# Interface variants of a minibinder against a Bacillales cytoplasmic protein

The target is a cytoplasmic protein from Bacillales.

Target sequence: MNSYDDKVRNRVKRMEGQLRGILKMMDEGKDCKDVITQLSAVRSGVDRSIGLIVSQNLIECIQNANGDEEALNESVQEAVNLFVKSR

Starting binder sequence: SEEAVAELERLIRELGELAEEHAVADAAKDAEALIRLTEDYKQKFVAAVRVLGRIDMSPEDRDEILTELYVQLFKLNDLKNAVIREKEEEANN

The two are predicted to dock like this:
Amino acid sequence: MNSYDDKVRNRVKRMEGQLRGILKMMDEGKDCKDVITQLSAVRSGVDRSIGLIVSQNLIECIQNANGDEEALNESVQEAVNLFVKSR
Amino acid sequence: SEEAVAELERLIRELGELAEEHAVADAAKDAEALIRLTEDYKQKFVAAVRVLGRIDMSPEDRDEILTELYVQLFKLNDLKNAVIREKEEEANN
């Protein structure tokens, strides 16, 4: 069962607020450069959130492998490939 | 152990060197180099994850290291794909 801690949740909540602000900028006709800059900040936050989720999952893989290096290597490689390809 | 910490430090340094080489290849639009360097980075990232499992450190420090390395891998993969897409468009005219 997956549970998400406050660190991940707070990053997502921050991005939710950023997106609302971006919509307001669009409604106000703000310069496209400014809108794009704010969208880029959201993209960076998404990348950080994905990285944190992947990291916590990989930590679980390390703990569950319990010293079996071949199983660990396969699990980590699969997780990395999955998240890299999900782009 | 001191051996695992030294190995992690070496891997992190090598990952940084690969990222620098990747930036040069990206500026040159060298798709073949980007493919190789991105794969090399991924393999060393996997090695770094394995070594981190042997080091006694706080979960917070471990999360930070892994997150930074993964975000960098993500960026390298995106840059590589962008150059590949550009080269395919040039070939198609």
């Amino acid at each position: 069962m997956n549970s998400y801690d406050d660190k991940v949740r707070n990053r997502v909540k921050r991005m939710e607020g950023q997106l609302r602000g971006i919509l307001k900028m669009m409604d106000e006709g703000k310069d496209c450069k400014d809108v794009i800059t704010q969208l880029s900040a959201v993209r960076s936050g998404v990348d950080r959130s994905i990285g944190l989720i992947v990291s916590q999952n990989l930590i679980e893989c390390i703990q569950n492998a319990n010293g079996d290096e071949e199983a660990l290597n396969e699990s980590v490689q699969e997780a990395v490939n999955l998240f890299v390809k999900s782009r | 152990s001191e051996e695992a910490v030294a190995e992690l430090e070496r891997l992190i340094r090598e990952l940084g060197e690969l990222a620098e080489e990747h930036a040069v290849a990206d500026a040159a639009k060298d798709a073949e180099a980007l493919i190789r360097l991105t794969e090399d980075y991924k393999q060393k990232f996997v090695a770094a994850v394995r070594v981190l499992g042997r080091i006694d450190m706080s979960p917070e420090d471990r999360d930070e290291i892994l997150t930074e390395l993964y975000v960098q891998l993500f960026k390298l993969n995106d840059l590589k794909n962008a150059v590949i897409r550009e080269k395919e468009e040039e070939a198609n005219n």

All structures and outcomes here are computed, so each verdict reflects a prediction about the interface and not a measured affinity.

## The contact faces of binder helices 2 and 3

Step 1 applies R50V/D63Q to the starting design, the initial reference. Binder Arg50, on helix 2, forms a salt bridge with target Glu69 and touches Asn73; binder Asp63, on helix 3, pairs with target Lys7 and touches Leu52. The calculation strongly favors this variant, which becomes the reference. Both salt bridges go, but Val50 adds target Leu72 to its neighbors and Gln63 adds target Ile59. Nonpolar contact may matter more here than those charge pairs, though neither change is isolated.

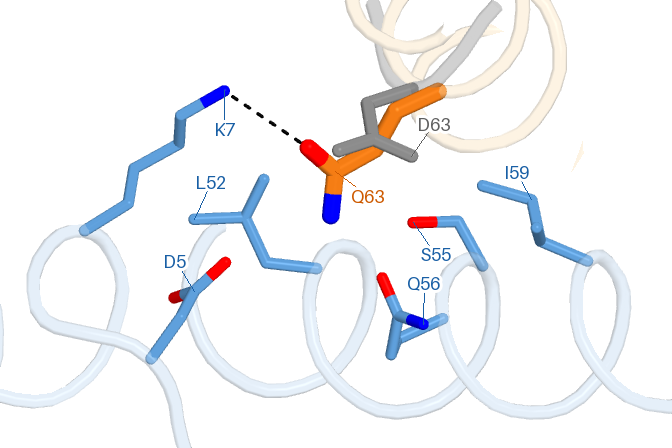
D63Q near target Lys7, Leu52 and Ile59, with the old side chain gray, the new one orange and target residues blue. Dashes in these pictures mark polar contacts in a single prediction; the text counts only contacts that most of the models share.

Step 2 tries V49F/N81W, where binder Val49 rests against target Ile62 and Val76, and binder Asn81 against target Arg87. The pair is computed to be strongly unfavorable and is dropped. No reliable binding mode emerges, so crowding by the larger rings is only a conjecture.

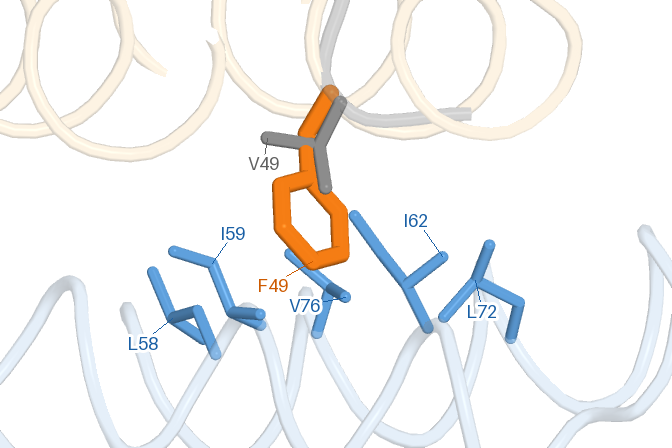
V49F among target Leu58, Ile62, Leu72 and Val76.

Step 3 makes K42E/L66F. Binder Lys42 touches target Val80 and hydrogen-bonds to target Asn81, while binder Leu66 meets target Ser55, Leu58 and Ile59. Strongly disfavored by the calculation, the variant is set aside. Glu42 finds new polar partners in target Gln77 and Lys85, and Phe66 trades target Ile59 for Val54. Binder Gln43, Phe45 and Val46 all lose contacts, suggesting that helix 2 sits less well despite the new salt bridge.

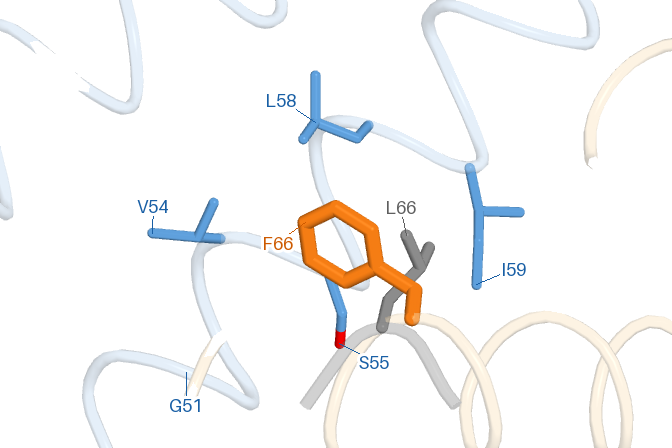
L66F beside target Val54, Ser55, Leu58 and Ile59.

In step 4, E68W/L73E replaces binder residues that only graze target Arg48 and Val80, respectively. The calculation strongly disfavors the pair, and the reference stands. The complex cannot be modelled with confidence; one possible cause is a carboxylate facing nonpolar target surface from position 73.

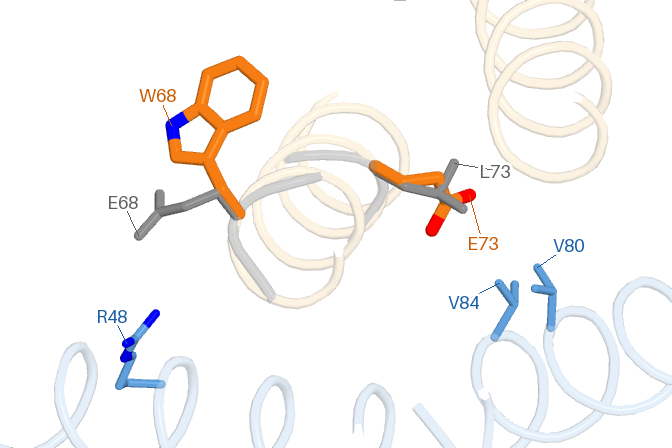
E68W/L73E with target Arg48, Val80 and Val84.

Step 5 introduces V50M/T67S. Binder Val50 contacts target Glu69, Leu72 and Asn73; binder Thr67 lies against target Arg48, Gly51 and Leu52 and hydrogen-bonds to Ser55. The result is computed to be unfavorable and is not kept. Met50 retains the same partners, whereas Ser67 loses target Arg48 and Leu52 and bonds to Ser55 only through the backbone. Threonine's methyl group may help seat this position, although either change could be responsible.

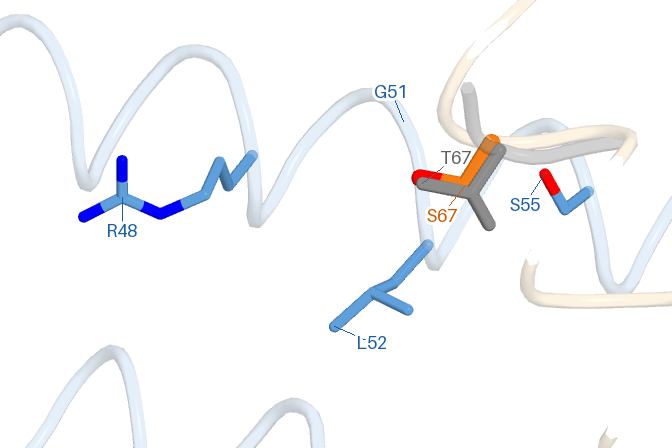
T67S against target Arg48, Gly51, Leu52 and Ser55.

Step 6, V46H/Q63W, alters binder Val46, which touches target Val76 and Gln77, and binder Gln63, which touches target Leu52 and Ile59. It is strongly disfavored by the calculation and discarded. Trp63 spreads as far as target Asp5, Lys7 and Val8, but His46 loses target Gln77, and binder Lys42 and Gln43 lose their hydrogen bonds. Broader contact on one helix apparently does not offset disruption on the other.

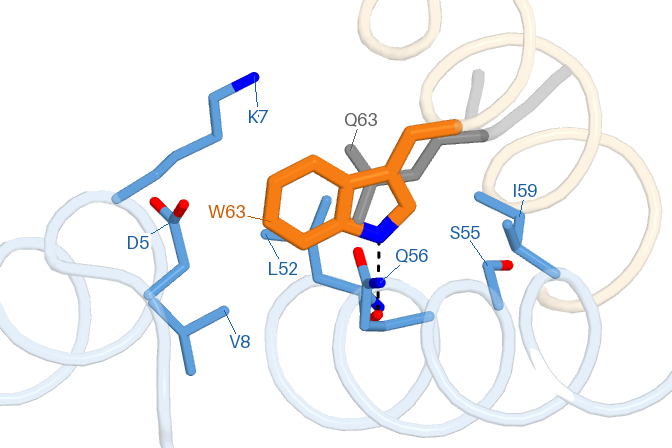
Q63W near target Asp5, Lys7, Val8, Leu52 and Ile59.

## Around target Arg87, Leu58 and Arg48

Step 7 makes R85L, replacing a binder arginine close to the like charge of target Arg87. The calculation is essentially indifferent, and the reference stays. Leu85 has no persistent partner, while binder Phe74 gains contact with target Arg87. Any repulsion was probably mild, perhaps screened by solvent.

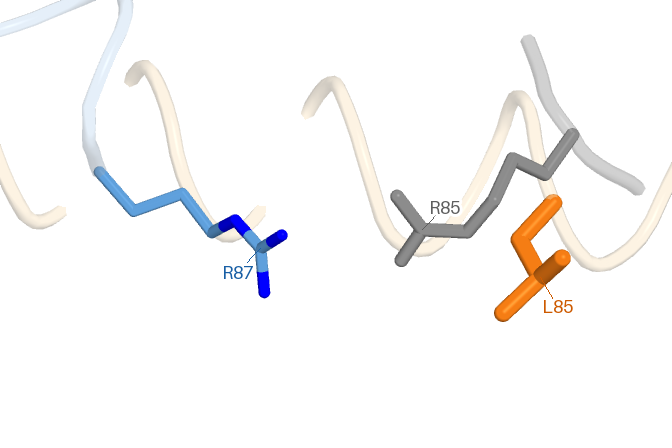
R85L near target Arg87.

Step 8 tests F45I, where the binder's ring contacts target Leu58 and Val80. The change is computed to be unfavorable, so Phe45 remains. Ile45 makes no lasting contact with the target, and gains at binder Glu64 and Phe74 do not compensate. This position seems to need reach as well as hydrophobicity.

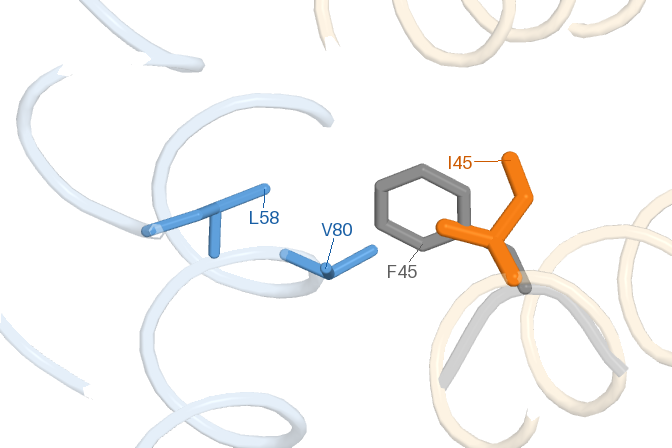
F45I with target Leu58 and Val80.

Step 9 combines L66F/E68D. Binder Leu66 lies against target Ser55, Leu58 and Ile59, and binder Glu68 brushes target Arg48. The calculation strongly disfavors the combination, which is dropped. With no dependable model of the complex, contacts cannot explain the result.

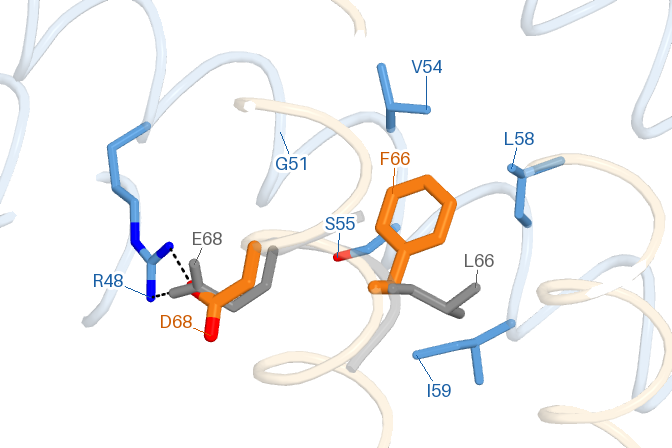
L66F/E68D near target Arg48, Ser55, Leu58 and Ile59.

In step 10, F74Q replaces a binder ring resting on target Asp47. Favored by the calculation, it enters the reference. Gln74 contacts target Arg87 and binder Glu64 gains a salt bridge with target Arg48, although binder Leu66 loosens from target Leu58. An amide plausibly suits these charged surroundings better than a phenyl ring.

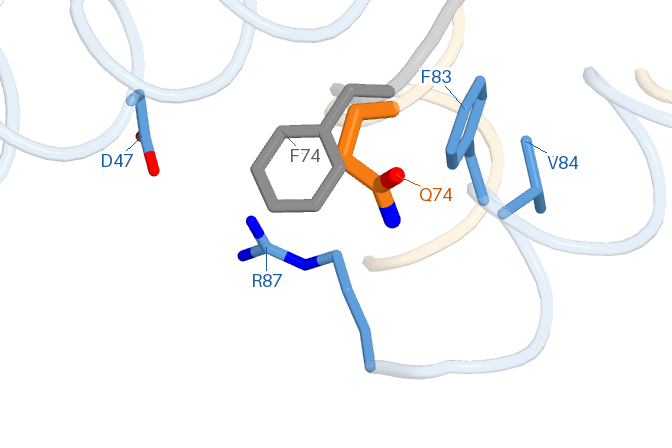
F74Q among target Asp47, Phe83, Val84 and Arg87.

Step 11 applies P59N/V71I. Binder Pro59 only skims target Ile59, and binder Val71 has similarly faint contact with target Asp47, Arg48 and Gly51. The pair is computed to be favorable and is carried forward. Asn59 settles against target Ile59, and Ile71 against target Arg48. Binder Asn77 and Lys80 gain hydrogen bonds to the backbone of target Lys85 and Ser86, while target Arg87 exchanges binder Gln74 and Asp78 for Ile84. Helix 3 may sit better overall, but neither change can be credited alone.

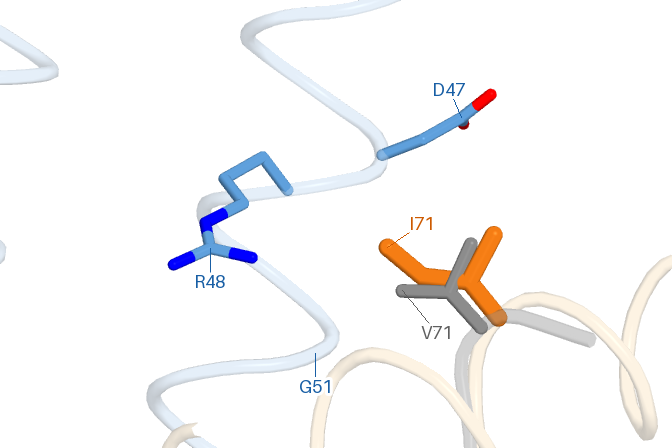
V71I beside target Asp47, Arg48 and Gly51.

## Binder positions 50 and 66 and the interface rim

Step 12 tries V50Y/L66H. Binder Val50 meets target Glu69, Leu72 and Asn73, while binder Leu66 now rests only lightly on target Ser55, Leu58 and Ile59. The variant is strongly disfavored by the calculation and left behind. Its placement on the target is uncertain; bulk at position 50 or polarity at 66 could contribute.

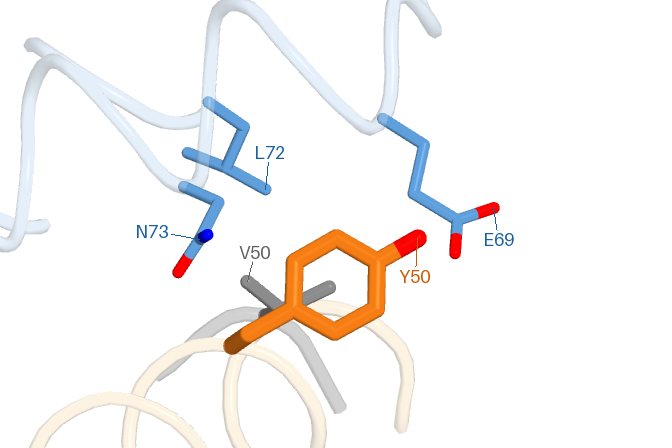
V50Y near target Glu69, Leu72 and Asn73.

Step 13 makes L66F alone, replacing the same lightly engaged leucine. The calculation disfavors it, and Leu66 stays. Phe66 engages target Ser55, Leu58, Ile59 and Ile62, but binder Val49 loses target Ile62, binder Arg62 loses target Ile59, and binder Glu64 loses its salt bridge. The ring appears to displace its neighbors, which may also have mattered in steps 3 and 9.

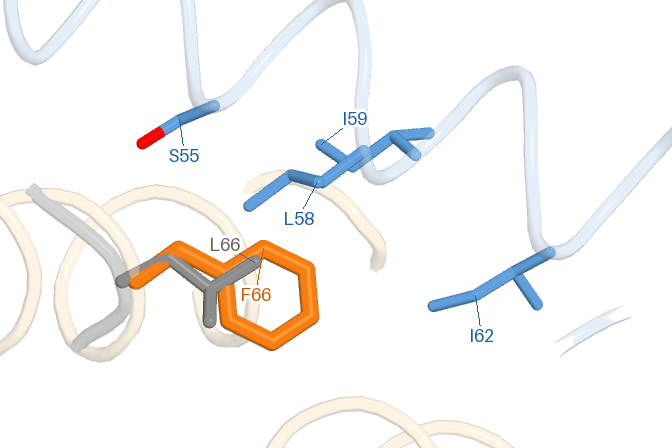
L66F among target Ser55, Leu58, Ile59 and Ile62.

Step 14 introduces R62P/L66A, replacing binder Arg62, which lies against target Ile59, along with the loosely contacting Leu66. Computed to be strongly unfavorable, it is not retained. Pro62 hardly reaches target Ile59, Ala66 offers only a backbone hydrogen bond to target Ser55, and binder Val49 and Val50 lose contacts. Proline may distort the helix, and alanine may leave a gap.

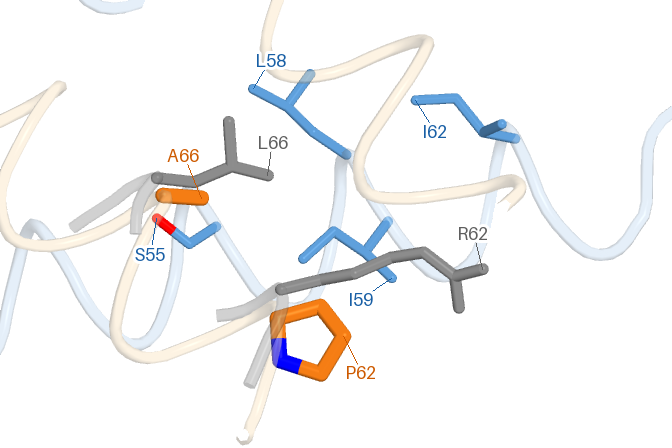
R62P/L66A with target Ser55, Leu58, Ile59 and Ile62.

Step 15, V50R/I71W, alters binder Val50, next to target Glu69, Leu72 and Asn73, and binder Ile71, next to target Arg48. The calculation strongly disfavors it, leaving the reference unchanged. Arg50 regains the salt bridge with target Glu69, and Trp71 touches target Asp47 and Gly51, bonding to the Asp47 backbone. However, binder Arg54 loses target Glu69, and binder Glu64 and Thr67 lose target Arg48. The larger side chains may gain contact at their neighbors' expense.

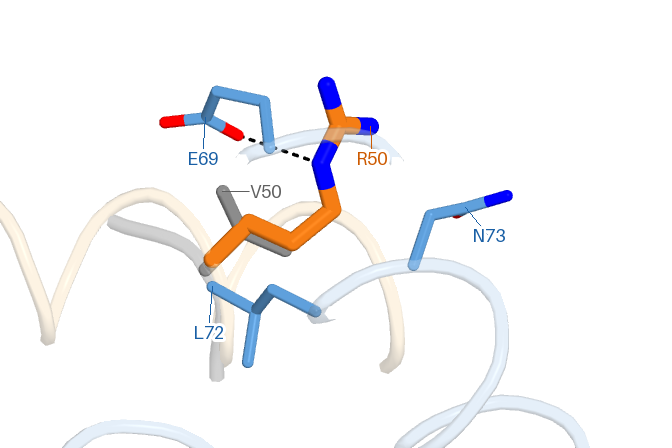
V50R beside target Glu69, Leu72 and Asn73.

Step 16 tests L66I at the binder leucine that grazes target Ser55, Leu58 and Ile59. The change is computed to be about neutral and is not adopted. Ile66 contacts target Ser55 and Leu58, with mixed gains and losses nearby. An aliphatic side chain of equal size seems to serve equally well.

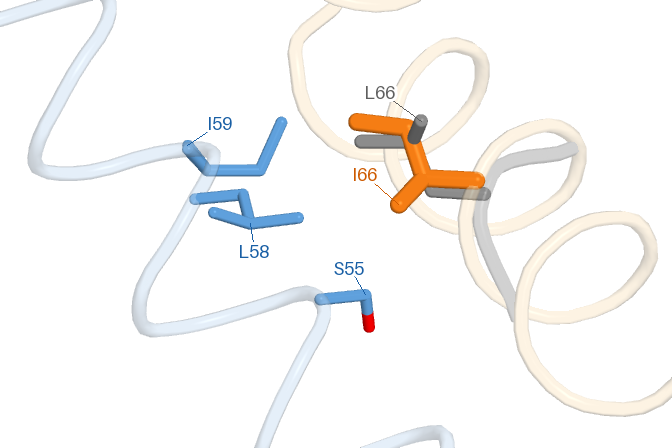
L66I against target Ser55, Leu58 and Ile59.

Step 17 makes L66R, facing those same target residues. It is strongly disfavored by the calculation, so leucine is kept. No trustworthy bound structure results, but a long, charged side chain is probably costly beside nonpolar target Leu58 and Ile59.

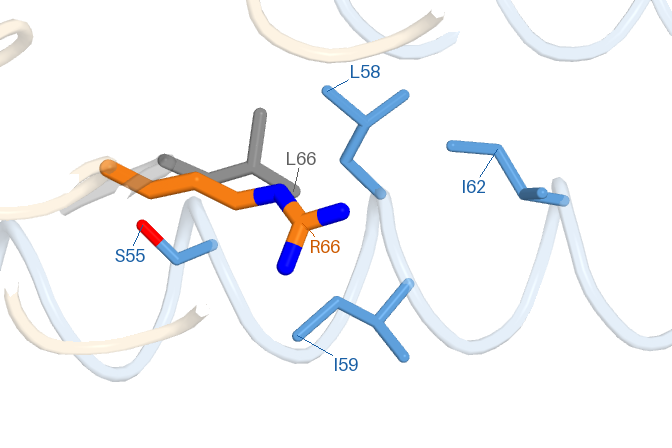
L66R near target Ser55, Leu58, Ile59 and Ile62.

Step 18 applies V50T/G53L. Binder Val50 contacts target Glu69, Leu72 and Asn73, and binder Gly53 just reaches target Ile62. This pair is computed to be strongly unfavorable and is discarded. Thr50 keeps only target Leu72, while Leu53 meets target Ile62, Gly67, Glu69 and Leu72. The leucine may act as a wedge, or the threonine hydroxyl may suit the patch poorly.

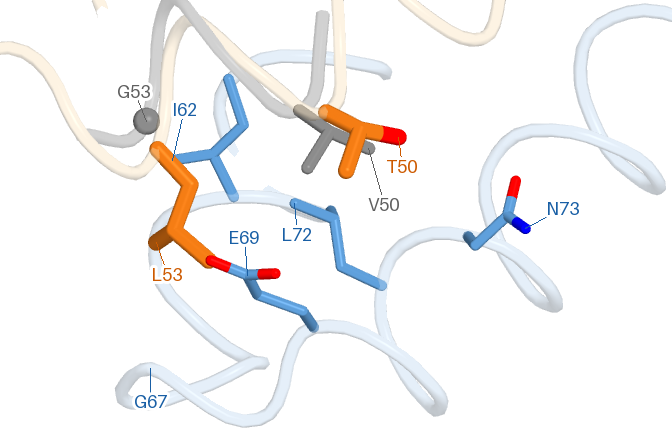
V50T/G53L among target Ile62, Gly67, Glu69, Leu72 and Asn73.

In step 19, I84W replaces a binder isoleucine lying against target Arg87. The calculation shows no clear preference, and the reference holds. Trp84 makes only glancing contact with that arginine, suggesting that this peripheral position contributes little.

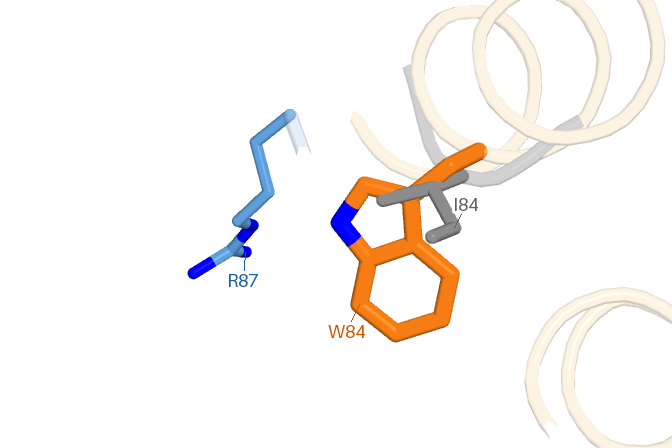
I84W near target Arg87.

## The interface as a whole

The best design is the reference from step 11, carrying R50V/P59N/D63Q/V71I/F74Q. The calculation strongly favors it over the start and models its interface with confidence.

Final binder sequence: SEEAVAELERLIRELGELAEEHAVADAAKDAEALIRLTEDYKQKFVAAVVVLGRIDMSNEDRQEILTELYIQLQKLNDLKNAVIREKEEEANN

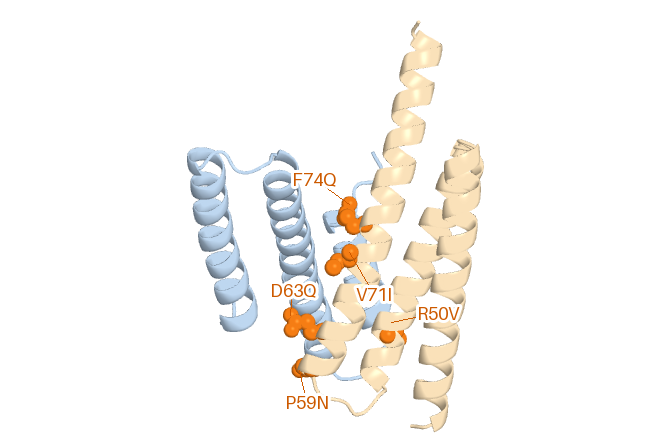
The final complex, with the target pale blue, the binder pale orange and side chains that differ from the start as orange spheres.

On binder helix 2, the predictions favor a nonpolar face of Phe45, Val46, Val49 and Val50 over target Leu58, Ile62, Leu72, Val76 and Val80. Position 45 appears to need the reach of its ring. The valines are present in every favored design, though none is changed alone. Binder Lys42, Gln43 and Arg54 border this face with polar links to target Asn81, Gln77 and Glu69.

On binder helix 3, the predictions favor leucine or isoleucine at 66 and glutamine over phenylalanine at 74. Asn59, Gln63, Thr67 and Ile71 have support only from paired changes. Binder Tyr70, never varied, spans target Gly51, Val54, Phe83 and Val84, and binder Leu73 also covers Val84. At the rim, acidic binder Glu64 and Glu88 pair with target Arg48 and Arg87.

The predictions argue against a ring or a positive charge at binder position 66 and a shorter side chain at 45. Less certainly, they argue against added bulk at 46, 49, 50, 53, 63 or 71, proline at 62, and an acid at 42 or 73. Overall, they favor side chains that fit the available space and match its polarity over larger ones that add contacts while dislodging their neighbors.